The target is 5-carboxymethyl-2-hydroxymuconate isomerase from Gammaproteobacteria: MPHVYLEYTAGVGSDVNFKEASQRLHNTLVEVSGLRLDLVKTRLIRYDSYFVGDCVEPQEFIHLNVSTVSGKAGDDEKRHTISSLLLEVLADIFEPVLRQQKVDISVQITEVPASGYVRIRSTFLEP

The starting design is a 67-residue minibinder: SFNNIGLIGLNPAEKVAYLRDRIRRLRRAIRLLRASDAPQAPLTQKSIQILREGIGEDQAMIRELEA

This is the structural model for those sequences.
């Protein structure tokens, strides 16, 4: 853990290199939090169907959720700072979109209890 | 403060470039927080303080590297 979910609405319509974007998000998260880089896993989720507010005007959204075991990303102040720096990365990545469309960007850190999480890594392939 | 794992293996000129980029990112994050939904919230103000301290630390490291 951590597990990272980068969600965006199809109307964002970006030429963003998501492999590069994921690497930047991982590097920033590790730099600020001290979480292990090799454990960070990002999935990219595009929504073709979505509804915002009353839907009178076209509006898109980009949402990042970072799921961590409780305490691994620090206290409230640390988590807010991590969220702020990840928001900066997203704002930089999607800068052309933000200039052209009405887009909300949000970042969330979700803590889960250690009692509900287990992980293994395979060891079957040796060089 | 931020860890320095991204500096490992860099020569002094590369370290300065890394730190200048980090300062730029920290300044942008502060501007985004000031433009957010709740700029005066206690946690927002604490994050701004932490980011400013990080800028100062990075600036001090650059001065040492360029001395």
């Amino acid at each position: 853990m951590p597990h990272v979910y980068l969600e965006y609405t199809a109307g964002v319509g970006s030429d963003v290199n998501f492999k590069e974007a994921s690497q930047r998000l991982h590097n920033t998260l590790v730099e600020v939090s001290g979480l292990r880089l090799d454990l960070v896993k990002t999935r990219l989720i595009r929504y073709d169907s979505y509804f915002v507010g009353d839907c009178v005007e076209p509006q898109e959204f980009i949402h990042l959720n970072v799921s961590t075991v409780s305490g691994k990303a620090g206290d409230d102040e640390k988590r807010h700072t991590i969220s702020s720096l990840l928001l900066e990365v997203l704002a930089d990545i999607f800068e052309p979109v933000l200039r052209q469309q009405k887009v909300d960007i949000s970042v969330q850190i979700t803590e889960v209890p250690a009692s509900g999480y287990v992980r293994i890594r395979s060891t079957f392939l040796e060089p | 403060s931020f860890n320095n794992i991204g500096l490992i293996g860099l020569n002094p000129a590369e370290k300065v470039a890394y730190l200048r980029d980090r300062i730029r990112r920290l300044r942008r994050a502060i501007r985004l927080l000031r433009a957010s939904d709740a700029p005066q919230a206690p946690l927002t103000q604490k994050s701004i303080q932490i980011l400013r301290e990080g800028i100062g630390e990075d600036q001090a490291m650059i001065r040492e590297l360029e001395a």

The site is mostly helical. One stretch of the target presents V30 and E31, and another runs from D76 to D92, mixing acidic side chains with polar H80 and T81 and hydrophobic L85 and L87. The binder meets it with an N-terminal loop and two helices. Every structure and outcome here is predicted in silico, and none is measured. Each variant is compared with the baseline, the best design so far.

The first variant changes binder R to V at position 25 and R to M at position 28. In the first helix, R25 forms a salt bridge with target E31 and lies against E88, while R28 pairs with D92 and touches E88 and A91. The variant comes out far behind in the prediction, with no reliable docking. Removing positive charge opposite an acidic surface is the likely cause, though the two effects cannot be separated.

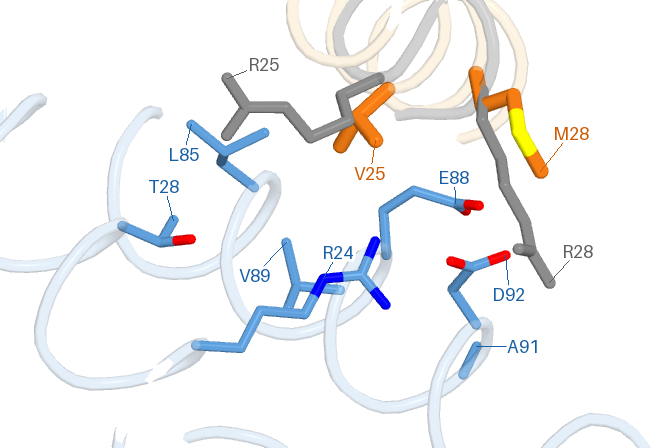
R to V at position 25 and R to M at position 28 near target E88 and D92, with old side chains gray, new ones orange and target residues blue. In every panel, a dashed line is a polar contact in that particular model; the text follows the consensus of the predictions, so the two can differ.

In the binder's loop, N becomes K at position 3. The asparagine hydrogen-bonds to the backbone of target V30 and E31. Predicted binding is essentially unchanged. Lysine gives up those side-chain bonds but keeps a backbone-to-backbone bond with E31 and reaches G34, so the main chain may matter more here.

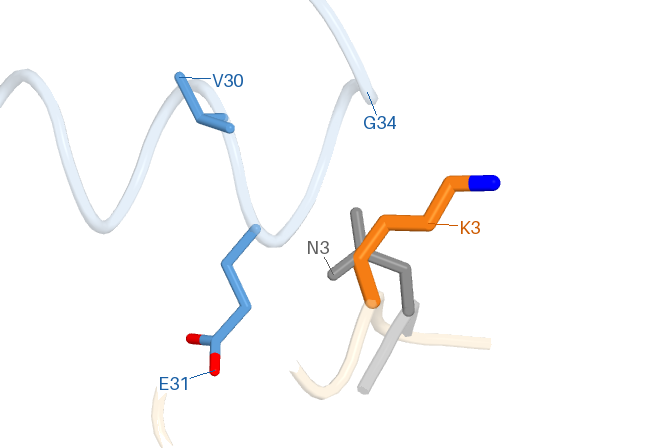
N to K at position 3, beside target V30, E31 and G34.

Next is P to D at position 12, a residue in the first helix with no lasting target contact. The prediction hardly moves. Aspartate also stays clear of the target, which probably explains the tolerance.

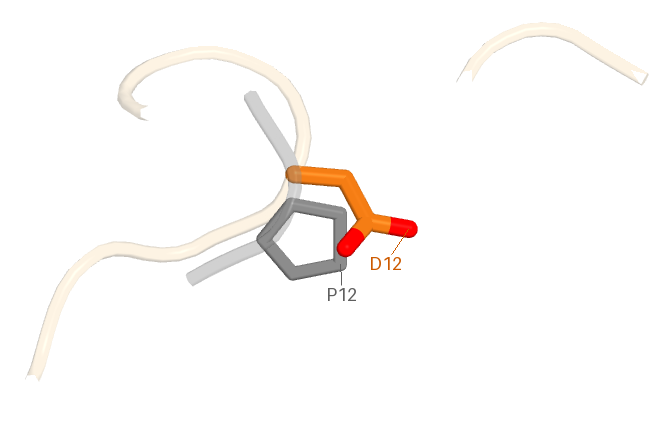
P to D at position 12, with no target residue close enough to draw.

Another variant combines L to V at position 32 with L to Y at position 43. Binder L32 rests on target L87, E88 and A91, and L43, in the second helix, on D76, E77 and H80. The pair is predicted to destabilize the complex severely, and no dependable pose emerges. Valine may fall short where tyrosine is too bulky, but either could be responsible.

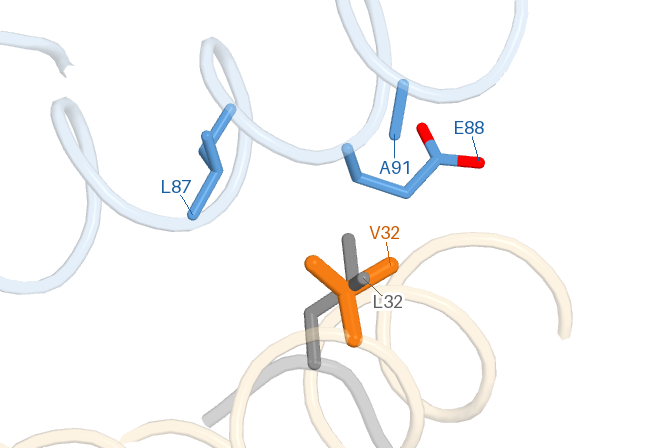
L to V at position 32, near target L87, E88 and A91.

In the second helix, S to L at position 47 comes with L to I at position 51. Binder S47 hydrogen-bonds to target H80 and T81, and L51 touches L85. This variant is predicted to bind much worse, with no convincing placement. Leucine at 47 cannot make serine's side-chain hydrogen bonds and needs more room, a plausible cause that this pair does not isolate.

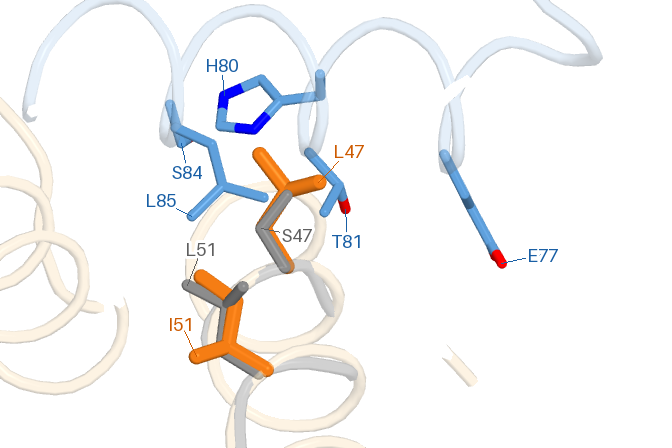
S to L at position 47 and L to I at position 51, laid onto the baseline pose near target H80, T81 and L85.

Now L to Y at position 43 appears alone, replacing the leucine that spans target D76, E77 and H80. Predicted binding is reduced. Tyrosine keeps only H80, suggesting that its rigid ring fits this surface less well. The loss is smaller than when valine at 32 accompanied it, so that replacement probably did harm of its own.

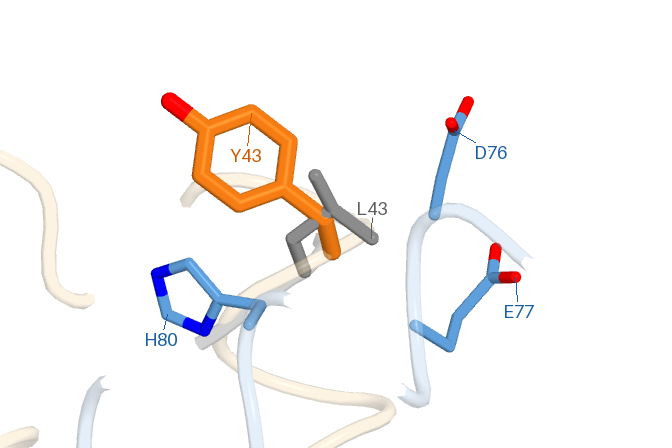
L to Y at position 43, beside target D76, E77 and H80.

The next pair is L to A at position 33 and I to N at position 50. Binder L33 sits against target S84, while I50 only grazes E77 and T81. The variant comes out behind in the prediction. Asparagine gains a hydrogen bond to T81, but alanine loses S84, and binder L26 and L32 slip off target L85 and A91. The new bond apparently cannot repay the lost hydrophobic packing.

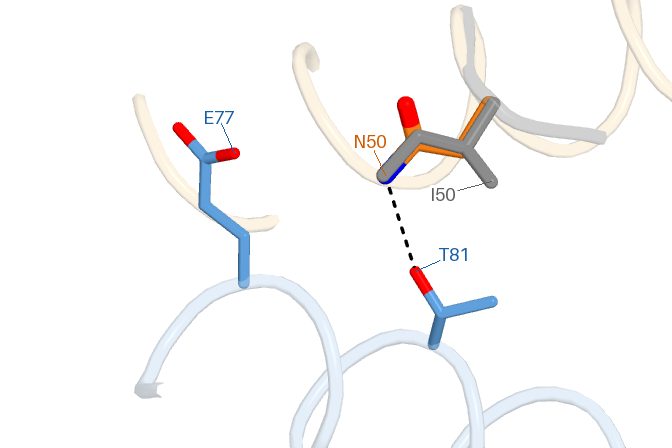
I to N at position 50, near target E77 and T81.

Changing S to A at position 47 removes just the hydroxyl that bonds to target H80 and T81. Predicted binding is sharply reduced. Alanine still touches H80 but forms none of those hydrogen bonds. Since it is too small to crowd the site, the hydroxyl itself looks important, which also fits the result with leucine.

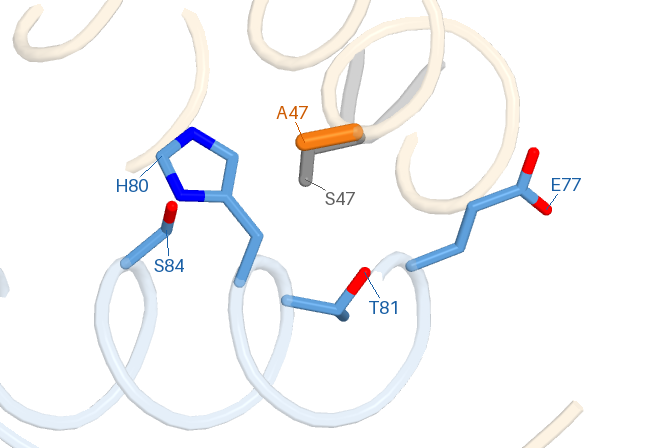
S to A at position 47, among target E77, H80, T81 and S84.

Its neighbor is changed next, K to A at position 46, where the lysine leans on target E77. The variant comes out about level in the prediction. Alanine still touches E77, and binder I50 now does too. The lysine had no salt bridge there, so its charge probably contributed little.

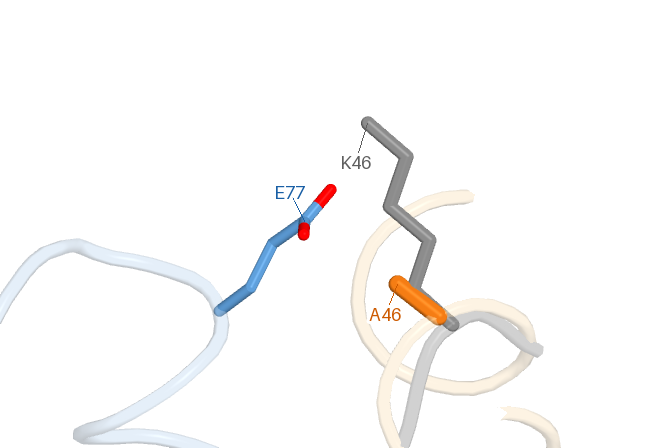
K to A at position 46, beside target E77.

Back in the first helix, R to A at position 28 joins A to E at position 29. Binder R28 supplies the salt bridge to target D92, and A29 lies against E88. The variant is predicted to bind far worse and finds no trustworthy pose. It removes a positive charge and adds a negative one beside E88, so repulsion and crowding are both plausible.

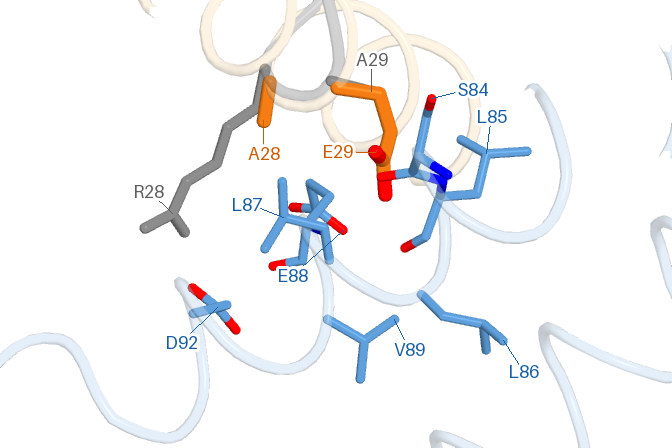
R to A at position 28 and A to E at position 29, laid onto the baseline pose near target L85, E88 and D92.

The following variant makes G to F at position 6, in the loop, and M to L at position 61, in the second helix. Neither original residue holds a steady target contact. Predicted binding is improved, and both replacements enter the baseline. F6 settles against target N27, V30, E31 and L37, while L61 stays off the interface. The added aromatic packing may help, but an indirect effect of L61 is also possible.

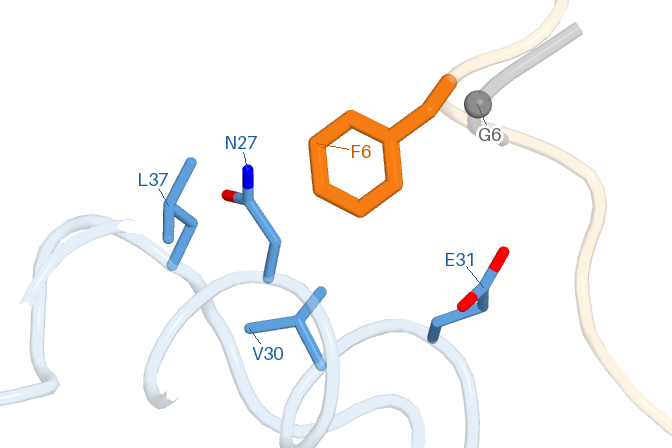
G to F at position 6, near target N27, V30, E31 and L37.

On this baseline, R to K at position 28 is paired with T to L at position 44. Binder R28 engages target E88, A91 and D92, while T44 just brushes H80. The variant falls far behind in the prediction. Lysine forms salt bridges with E88 and D92 but loses A91, including a backbone hydrogen bond, and L44 remains marginal. Charge alone may not substitute for arginine's broad tip, though L44 could share the blame.

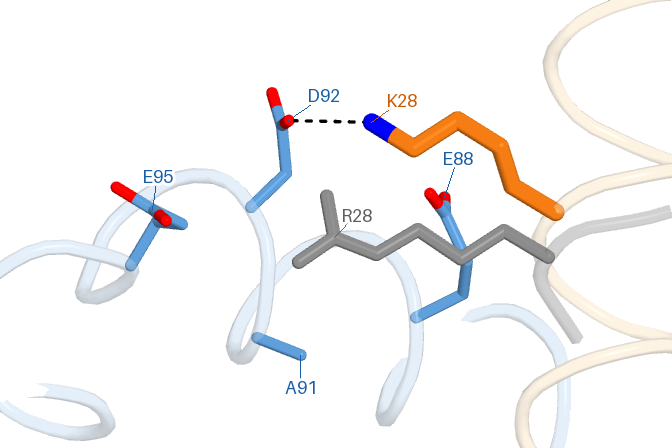
R to K at position 28, near target E88, A91 and D92.

Then come A to H at position 29 and L to Q at position 51, whose original side chains touch target E88 and L85 respectively. Together they are predicted to destabilize the complex greatly, leaving its arrangement uncertain. Histidine may be too large for alanine's space, and polar glutamine is a poor partner for a leucine.

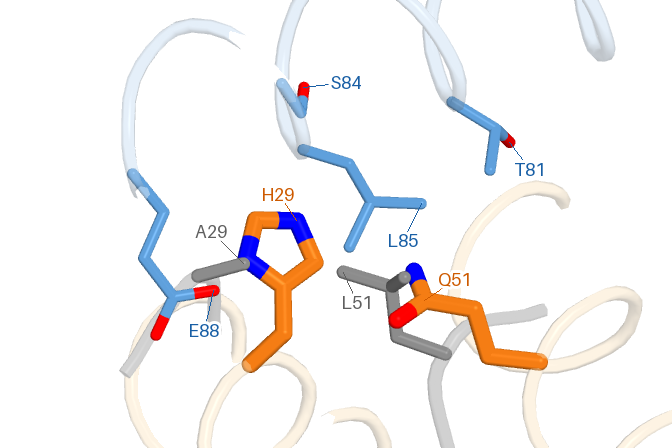
A to H at position 29 and L to Q at position 51, near target L85 and E88.

A single replacement follows, L to M at position 26, where the first helix meets target L85. It is predicted to stabilize the complex and is carried forward. Methionine only skims L85, so its own contacts do not explain the gain. Elsewhere, binder R28 adds a salt bridge with E88 and I50 touches E77, perhaps because the flexible side chain lets the helices settle differently.

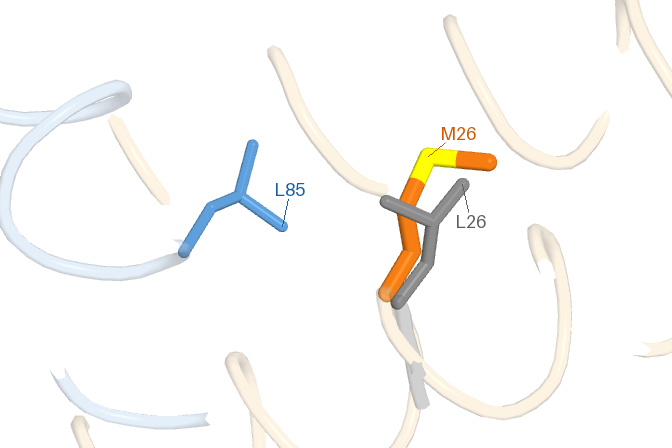
L to M at position 26, beside target L85.

The next variant carries R to Y at position 25 and A to P at position 29. Both original residues touch target E88, and R25 also pairs with E31. Predicted binding drops steeply, and the model cannot place the binder with confidence. Tyrosine removes a favorable charge and proline tends to disrupt a helix, so either could account for it.

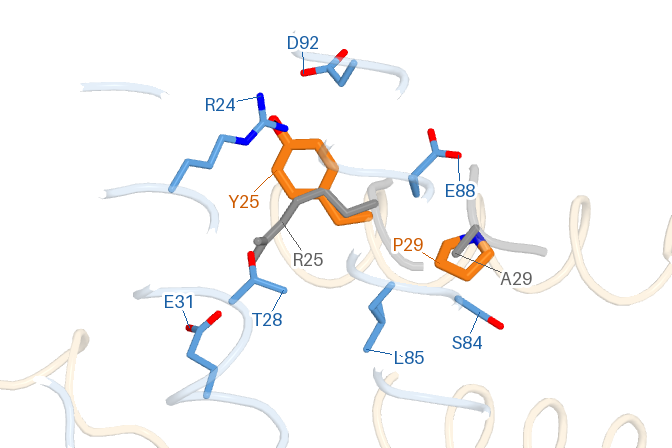
R to Y at position 25 and A to P at position 29, near target E31, L85 and E88.

Now F to G at position 6 restores the original glycine, alongside L to I at position 51. In the baseline, F6 touches target N27 and E31, and L51 touches T81 and L85. The variant comes out ahead in the prediction and becomes the baseline. G6 scarcely reaches E31, I51 keeps L85, and binder R25 switches its salt bridge from E31 to E88, while R22 loses its own to E31. These contacts do not clearly explain the gain. Phenylalanine is evidently dispensable here, and the tolerance of I51 points to leucine at 47 as the trouble in their earlier pairing.

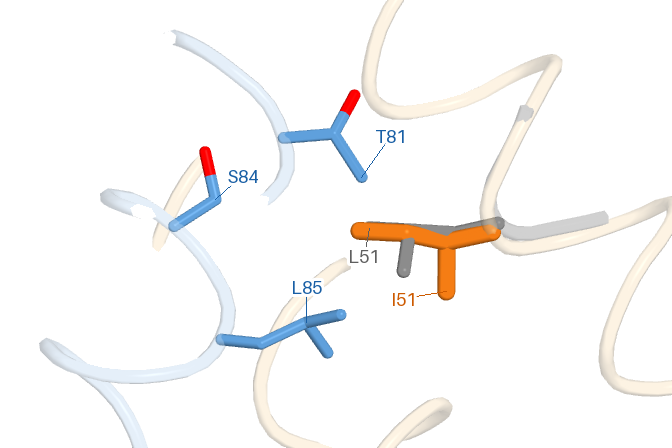
L to I at position 51, near target T81, S84 and L85.

Two aromatic replacements follow, L to Y at position 32 and I to Y at position 50. Binder L32 covers target L87, E88 and A91, and I50 rests on T81. The variant is predicted to bind much worse. Y32 loses L87, Y50 extends to K78, and binder R25 loses its bonds to T28 and E88. The larger rings may push the helices out of position.

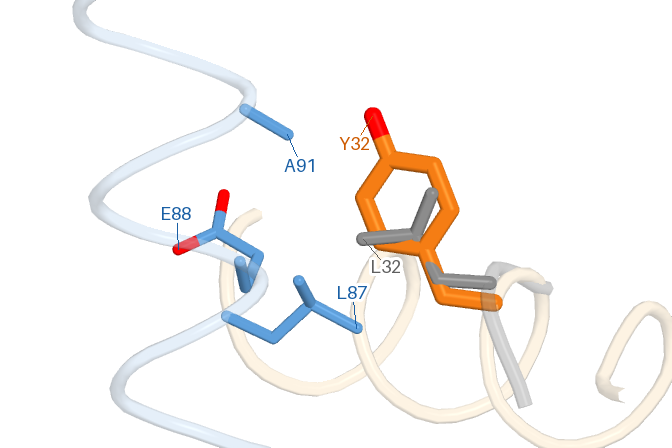
L to Y at position 32, near target L87, E88 and A91.

Another pair is F to V at position 2 and T to R at position 44. Binder F2 lies against target E31, V32 and L85, while T44 sits at the edge of H80. Predicted binding is greatly reduced. Valine retains only E31, arginine makes little contact, and binder S47 loses its hydrogen bond to H80. Lost hydrophobic packing is a likely cause, but both replacements of T44 occur in heavily penalized variants, so that position may matter too.

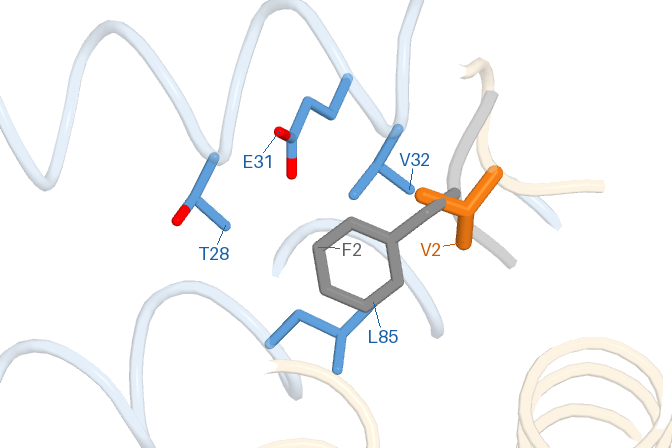
F to V at position 2, near target E31, V32 and L85.

The best design keeps L to M at position 26, L to I at position 51 and M to L at position 61. It is predicted to bind far better than the starting design, with a confidently modelled interface: SFNNIGLIGLNPAEKVAYLRDRIRRMRRAIRLLRASDAPQAPLTQKSIQIIREGIGEDQALIRELEA

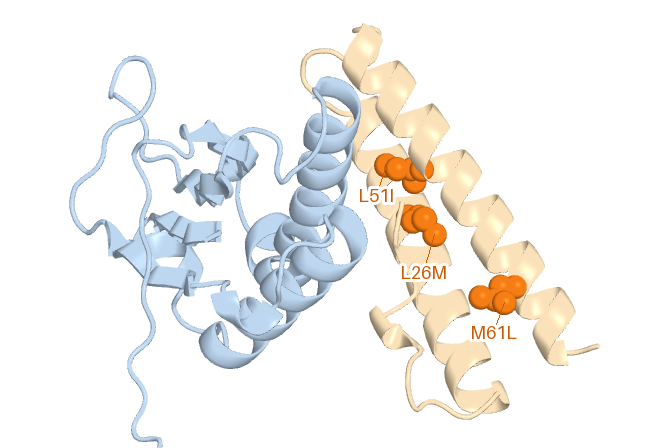
The final complex, with the target pale blue, the binder pale orange and side chains that differ from the start as orange spheres.

For this target, the predictions favor a small hydrogen-bonding side chain at binder position 47, where serine meets target H80 and T81, and leucine over tyrosine at 43. Methionine is preferred to leucine at 26. Evidence from paired replacements also favors arginines at 25 and 28 facing target E88 and D92, and a small alanine at 29. It supports hydrophobic packing too: binder F2 on target V32 and L85, L32 on L87 and A91, L33 on S84, I50 on T81 and I51 on L85.

Binder positions 3, 12 and 46 each tolerate the replacement tried. The predictions argue against losing the hydroxyl at 47, stripping positive charge from the face opposite the acidic patch, enlarging position 29, or putting tyrosine in place of the aliphatic side chains that meet the target.